The target is a PRD domain protein from Pelosinus: MIDTLIKTISLEMPMDLEEMAKFKKLLQMVAINAKQAGLEISEERWLSMGVHLLSAIRRVKKGERLPTVDQFIMDQVSSNMMELSRKILRKIDSEFNDETETVLLALHFETAKNSN

The starting binder is an antibody Fv: VH: EVQLVESGGGLVQPGGSLRLSCAASGFNLSIYKMNWVRQAPGKGLEWVGEIWSFGSKETTHYAESVKGRFTISRDDSKNSLYLQMNSLKTEDTAVYYCAREPLAEPGVDDPKLYFAPWGQGTTVTVSS VL: DIVMTQTPLSLSVTPGQPASISCKSSQSFPPLIGLEYFNWVLQKPGQSPQRLIYELSNRDSGVPDRFSGSGSGTDFTLKISRVEAEDVGVYYCMQSLNLLTFGQGTKLEIK

The two are predicted to dock like this:
């Protein structure tokens, strides 16, 4: 599944071998942690999350940041999903401390939880 | 430069068959959920069906009005989408569009992925 | 399946006046992620449909700021603050959360 996801995404977001290896490790970490949290992630959600995560990898590398999200959006995520997301994002950058990136990833996990 | 071009429309008798094509350029059709949508003369838009695949699984869904008669397929090597229409009825008379669903959502900043193009349409007339 | 119901089905507006189109869904959209799947589509006379508003309230490229979308739950609205002659056409609400369904369309004409 993860290798197929990477191949699919690479058709529109081409990756070199180094970026692909980093992305694969990140996706594997997501799969392990989501399973431990009892989440079942659909194939469609995996594709959306994968495109998002590759975009996040590229933003961190370029030093770019997303705009601050509204408090309404912040209120849609639980502390558990925020913690899960923070753990995953620290794999991209060990000193990761971007609340917007954390919230947006947590929304993927909240959606997976609610879709079941 | 993202473009969808439908072809294969024409005049056909009730009970006949027709195969429509949708050629995609400027993007890889295989990553996106693709739809067929039709519009009968003087009427609104009606969803016909979708195709999406990820991994080894290809998923299609159809409107109840066409289920069992229409089949959506694609050819990744030609970057093309198809609609096989069998047992055609006069109520299938319409302009047929193919349309791409966007892949972008919050946290995605590639503008190419936000684009949601429609083709120009191809006309199918089912008449005796 | 999610049924989308538009009102009015036809709208005749004096140029410069506001217009408002309502769309009701048969099922409630989830508060945030569900709204990403709500769109407005415009079909101008003699043209193919084209997206006008995506993700509930975001204007597509080239769409004037006099167009705005809003809503939540089952109730959604497209507003045009000042209708112009180029705005004529048929407006459809569209959802892609579960399959793809359209409202019946609202034909906007200039009075």
């Amino acid at each position: 599944m993860i290798d197929t996801l990477i191949k699919t995404i690479s058709l529109e977001m081409p990756m070199d071998l180094e970026e692909m290896a980093k992305f694969k490790k990140l996706l594997q970490m997501v799969a392990i942690n989501a399973k431990q949290a009892g989440l079942e992630i659909s194939e469609e959600r995996w594709l959306s999350m994968g495109v998002h995560l590759l975009s996040a990898i590229r933003r961190v590398k370029k030093g770019e940041r997303l705009p601050t999200v509204d408090q309404f959006i912040m209120d849609q995520v639980s502390s558990n999903m925020m913690e899960l997301s923070r753990k995953i994002l620290r794999k991209i950058d060990s000193e990761f401390n971007d609340e917007t990136e954390t919230v947006l990833l947590a929304l993927h996990f909240e959606t997976a939880k609610n879709s079941n | 430069e993202v473009q969808l071009v439908e072809s294969g429309g024409g005049l056909v008798q009730p009970g006949g068959s027709l195969r429509l094509s949708c050629a995609a350029s400027g993007f890889n059709l295989s990553i996106y959920k693709m739809n067929w949508v039709r519009q009968a003369p003087g009427k609104g838009l009606e969803w016909v069906g979708e195709i999406w695949s990820f991994g080894s699984k290809e998923t299609t869904h159809y409107a109840e009005s066409v289920k069992g008669r229409f089949t959506i397929s694609r050819d990744d090597s030609k970057n093309s989408l198809y609609l096989q229409m069998n047992s055609l009825k006069t109520e299938d008379t319409a302009v047929y569009y193919c349309a791409r669903e966007p892949l972008a959502e919050p946290g995605v900043d590639d503008p190419k992925l936000y684009f949601a193009p429609w083709g120009q349409g191809t006309t199918v007339t089912v008449s005796s | 399946d999610i049924v989308m119901t538009q009102t009015p089905l036809s709208l005749s507006v004096t140029p410069g006046q506001p217009a408002s189109i309502s769309c009701k869904s048969s099922q409630s959209f989830p508060p945030l992620i569900g709204l990403e799947y709500f769109n407005w589509v415009l079909q101008k006379p003699g043209q193919s449909p084209q997206r006008l508003i995506y993700e509930l309230s975001n204007r597509d490229s080239g769409v004037p700021d006099r167009f705005s979308g809003s809503g939540s739950g089952t109730d959604f609205t497209l507003k045009i603050s000042r209708v112009e002659a180029e705005d004529v056409g048929v407006y459809y609400c569209m959802q892609s959360l579960n399959l793809l369904t359209f409202g019946q369309g609202t034909k906007l004409e200039i009075k």

The site is mostly helical, with hydrophobic residues such as L11, L47, V51 and L104 among charged ones such as E12, E43, E44 and R59. Target residues have no prefix, while H: and L: mark the binder's heavy and light chains, each numbered sequentially. All structures and binding outcomes here are computational predictions, and none has been measured.

Problem: H:K33, in CDR-H1, forms a salt bridge with E44. What does H:K33Y do?

Solution: It is predicted to impair binding severely, and no reliable pose emerges. Tyrosine probably cannot make up for the lost charge pair.

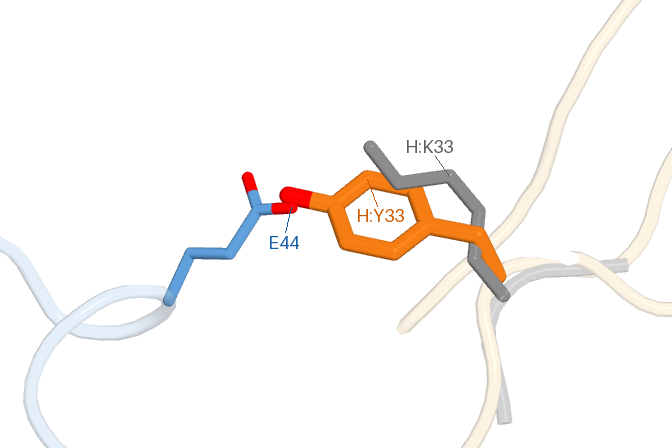
H:K33Y overlaid on the earlier pose near E44, with the old side chain gray, the new one orange and target residues blue. Throughout, dashed lines are the polar contacts of just the one model drawn; the discussion ignores those that don't recur across predictions.

Problem: H:W52, in CDR-H2, rests against E43, E44 and L47. How does H:W52K compare?

Solution: The score is about level, so tryptophan stays. Lysine forms a salt bridge with E44, which may offset the lost packing.

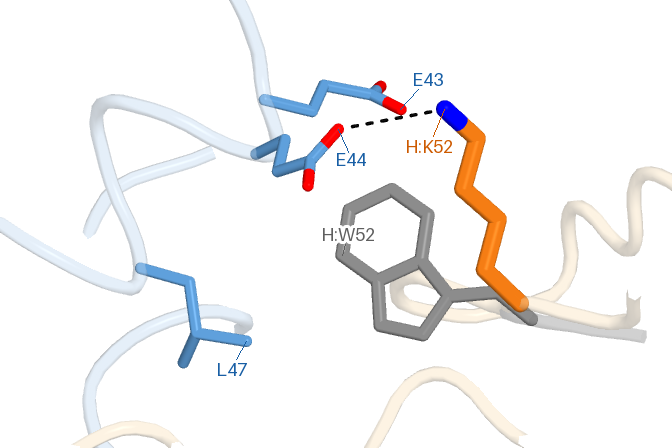
H:W52K with E43, E44 and L47.

Problem: H:K33 pairs with E44, and H:P106, in CDR-H3, lies against L104. What comes of H:K33Y + H:P106T?

Solution: This design is far inferior by the score, with no dependable pose. H:K33Y alone already does severe harm, so threonine's effect is unknown.

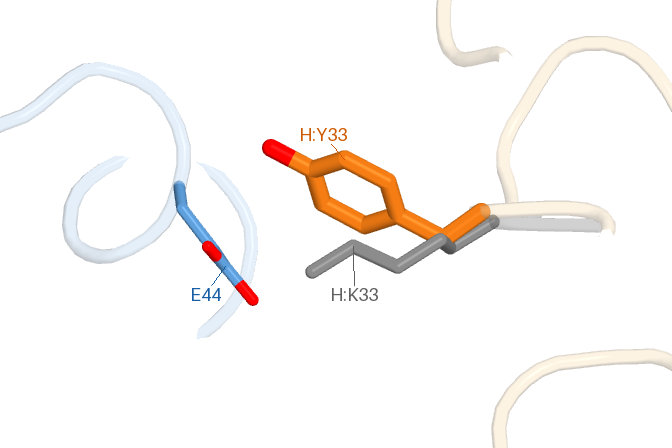
H:K33Y overlaid on the earlier pose beside E44.

Problem: What if H:K33P puts proline in place of the lysine that pairs with E44?

Solution: Predicted binding is greatly impaired, and the pose is uncertain. Proline may distort the backbone, but losing the positive charge would explain both replacements.

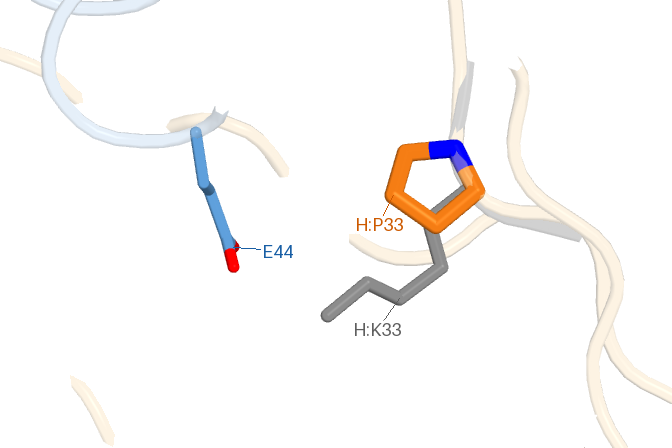
H:K33P overlaid on the earlier pose beside E44.

Problem: The backbone of H:G107, in CDR-H3, hydrogen-bonds to R59. How does H:G107E fare?

Solution: By the score it is far inferior, and it cannot be placed reliably. Although glutamate could pair with arginine, the loop may need glycine's small size or backbone freedom.

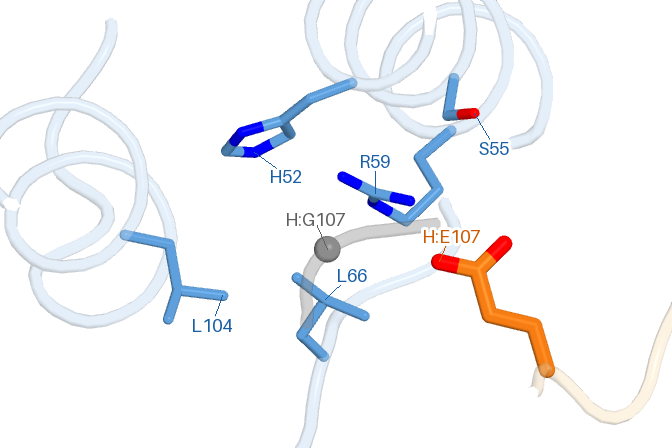
H:G107E overlaid on the earlier pose near H52, S55 and R59.

Problem: H:I31, in CDR-H1, contacts T8 and E12. What follows from H:I31V?

Solution: It is predicted to improve binding and becomes the running best. Valine keeps both contacts and adds L11, perhaps because a shorter side chain lets the loop settle closer.

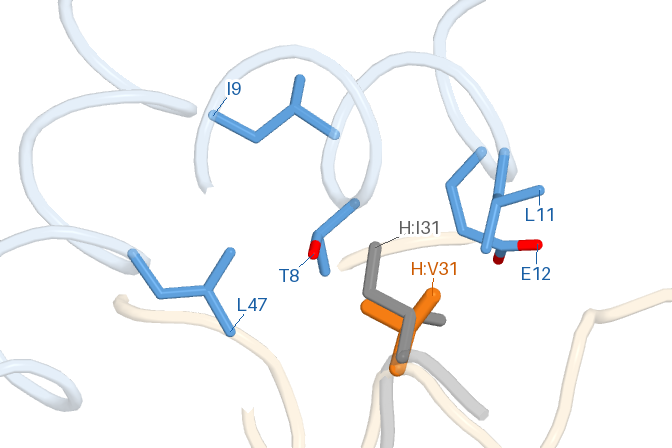
H:I31V with T8, L11 and E12.

Problem: H:Y32, in CDR-H1, touches and hydrogen-bonds to E12, while H:D109, in CDR-H3, sits near the like-charged E64. What does H:Y32F + H:D109Y do?

Solution: The pair is far inferior by the score and leaves the pose unresolved. The lost hydroxyl or the bulky replacement for aspartate may outweigh any relief of repulsion, but their effects cannot be separated.

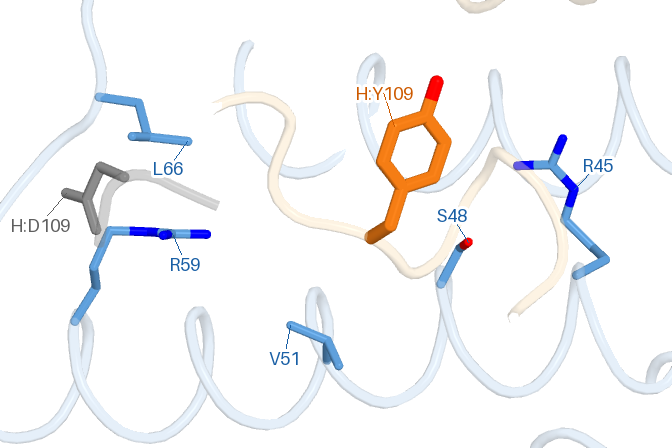
H:D109Y overlaid on the earlier pose near V51, R59 and L66.

Problem: H:V31 nestles against T8, L11 and E12. What about H:V31S?

Solution: Serine is predicted to impair binding sharply, with no convincing pose. Since valine outranks both serine and isoleucine, this spot seems to prefer a compact hydrophobic group.

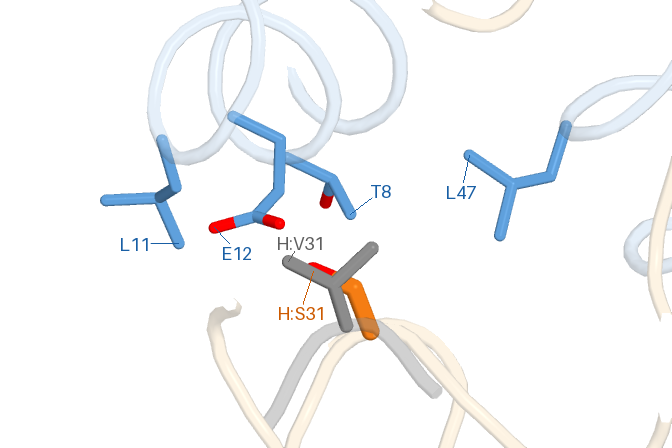
H:V31S overlaid on the earlier pose near T8, L11 and E12.

Problem: H:N28, in CDR-H1, touches L11 and makes a backbone hydrogen bond to E12, while L:L35, in CDR-L1, contacts I73. How does H:N28D + L:L35I compare?

Solution: It is inferior by the score. Aspartate retains both contacts, and isoleucine shifts to F72. Negative charge near E12 or the altered branching could be responsible.

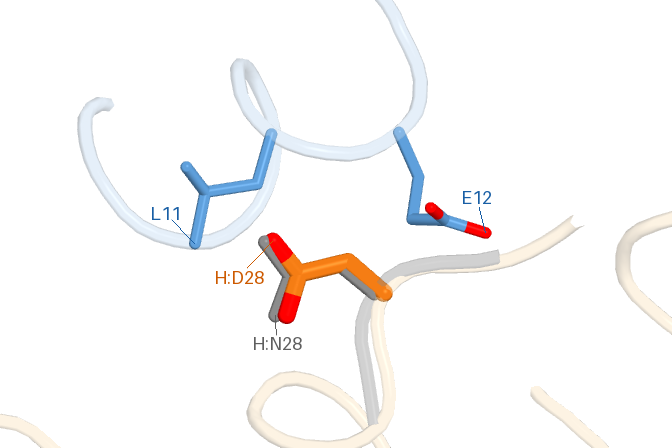
H:N28D with L11 and E12.

Problem: H:L103, in CDR-H3, sits against L47 and V51. What happens with H:L103Y?

Solution: Modelled binding is badly impaired, and no trustworthy pose results. Tyrosine is probably too large or too polar for this hydrophobic patch.

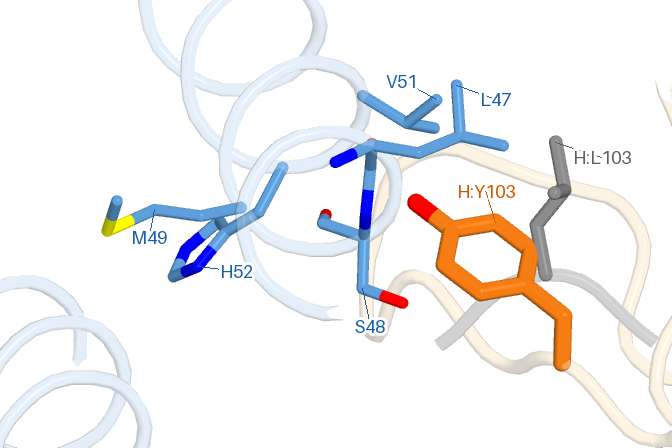
H:L103Y overlaid on the earlier pose near L47, S48 and V51.

Problem: H:P106 contacts L104, and its backbone hydrogen-bonds to H52. What does H:P106L change?

Solution: The design is far inferior by the score and lacks a reliable pose. Leucine is also hydrophobic, which suggests that proline matters for its compact ring or its hold on the loop's shape.

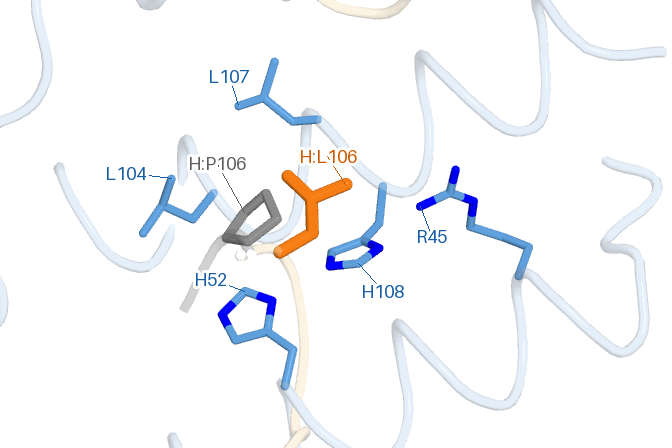
H:P106L overlaid on the earlier pose near H52, L104 and H108.

Problem: H:F54, in CDR-H2, spans T4, L5 and E43. How does H:F54I fare?

Solution: It is predicted to impair binding. Isoleucine reaches only E43, so the broad ring probably covers this patch better. Elsewhere, H:E105 gains contact with H52 and a hydrogen bond to H108, while L:L32 loses contact with E110.

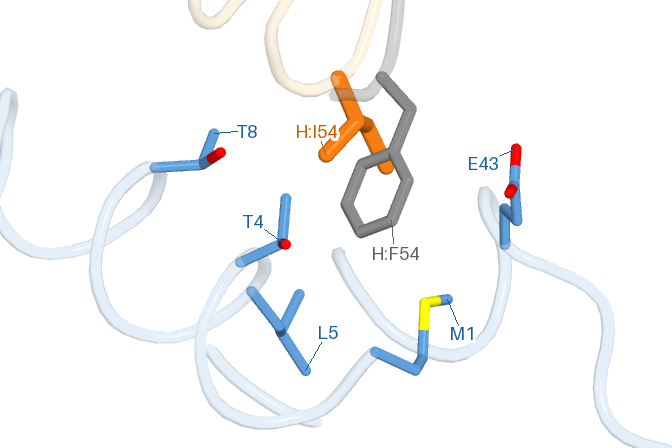
H:F54I with T4, L5 and E43.

Problem: In CDR-L1, L:P31 leans on Q76 and L:I33 grazes T111. What comes of L:P31S + L:I33Q?

Solution: Superior by the score, this pair joins H:I31V in the running best. Serine brushes F72 and Q76, and glutamine just reaches N114. Such faint contacts explain little, and neither substitution can take sole credit. The benefit may be indirect, as L:L35 gains contact with F72 and H:E101 no longer sits close to the like-charged E44.

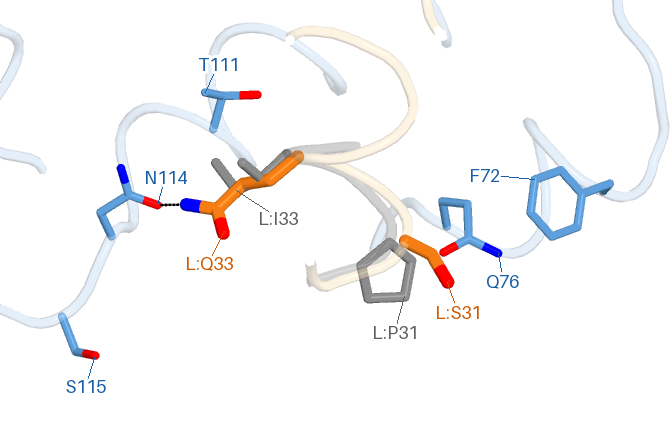
L:P31S + L:I33Q with F72, Q76, T111 and N114.

Problem: H:P106 now lightly touches H52, L104 and H108, and L:S31 skims F72 and Q76. What does H:P106Y + L:S31P do?

Solution: Together they are predicted to impair binding severely, leaving the pose in doubt. Losing the heavy-chain proline is a plausible cause, given H:P106L, though the light-chain reversal may contribute.

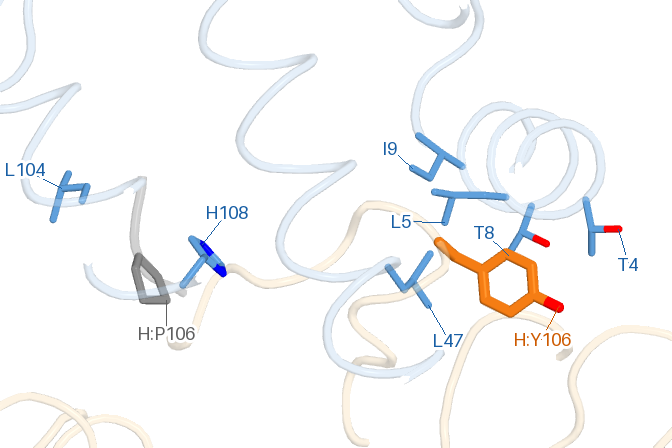
H:P106Y overlaid on the earlier pose, with target residues including L47, L104 and H108.

Problem: H:G55, in CDR-H2, just reaches T4, and H:V108, in CDR-H3, rests on V51. What about H:G55Q + H:V108Q?

Solution: The result is far inferior by the score, with no credible placement. Glutamine might crowd the glycine position, spoil the hydrophobic contact with V51, or both.

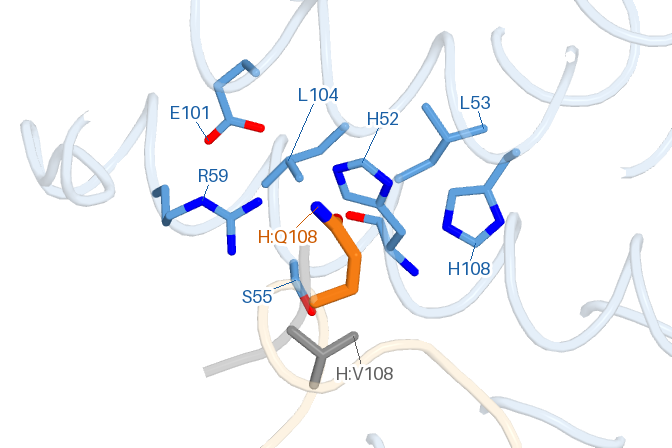
H:V108Q overlaid on the earlier pose near H52, S55 and R59.

Problem: H:E105, in CDR-H3, has no consistent target contact in the running best. How does H:E105S compare?

Solution: It is predicted to improve binding and is carried forward. Serine lightly touches S48, H52 and H108, while L:L35 loses its F72 contact. These contacts hardly explain the gain, but a small neutral group may be easier to bury than an unpaired charge.

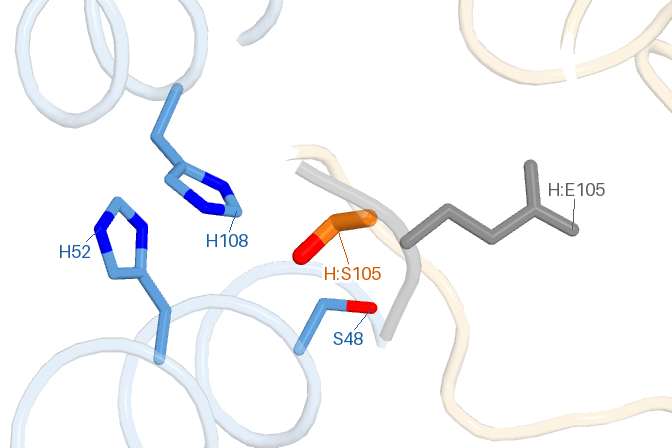
H:E105S with S48, H52 and H108.

The overall best design is H:I31V + H:E105S + L:P31S + L:I33Q. It is far superior to the start by the score, and its interface is predicted with confidence.

Its sequence is: VH: EVQLVESGGGLVQPGGSLRLSCAASGFNLSVYKMNWVRQAPGKGLEWVGEIWSFGSKETTHYAESVKGRFTISRDDSKNSLYLQMNSLKTEDTAVYYCAREPLASPGVDDPKLYFAPWGQGTTVTVSS VL: DIVMTQTPLSLSVTPGQPASISCKSSQSFPSLQGLEYFNWVLQKPGQSPQRLIYELSNRDSGVPDRFSGSGSGTDFTLKISRVEAEDVGVYYCMQSLNLLTFGQGTKLEIK

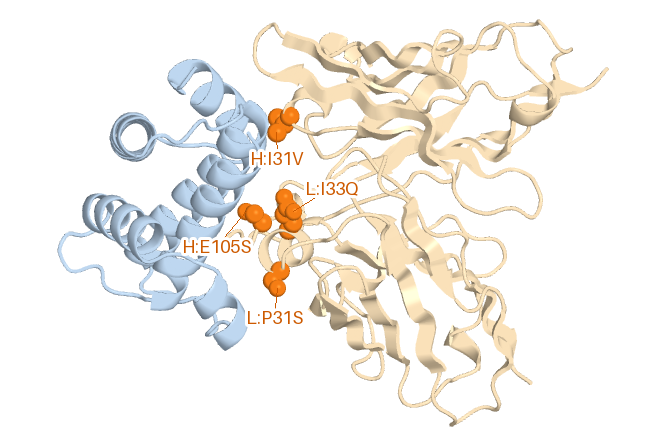
The whole final complex, with the target pale blue, the binder pale orange and side chains that differ from the start as orange spheres.

Against this target, the predictions favor closely fitted hydrophobic groups: a compact H:V31 against T8, L11 and E12, an aromatic H:F54 across T4 and L5, and an aliphatic H:L103 on L47 and V51. They also favor a positive H:K33 opposite E44, while H:W52 can give way to lysine with little change. In CDR-H3, they prefer a small neutral H:S105 followed by H:P106 and H:G107, which probably shape the loop. In CDR-L1, the polar L:S31 and L:Q33 are favored as a pair.

Other modelled contacts have no isolated test. H:N28 and H:Y32 hydrogen-bond to E12, H:V108 covers V51 and H52, and salt bridges join H:K57 to E43, H:D109 to R59 and L:E36 to R45.

The predictions argue most strongly against removing the charge of H:K33, replacing H:V31 with a small polar residue, or putting larger side chains in place of H:L103, H:P106 or H:G107.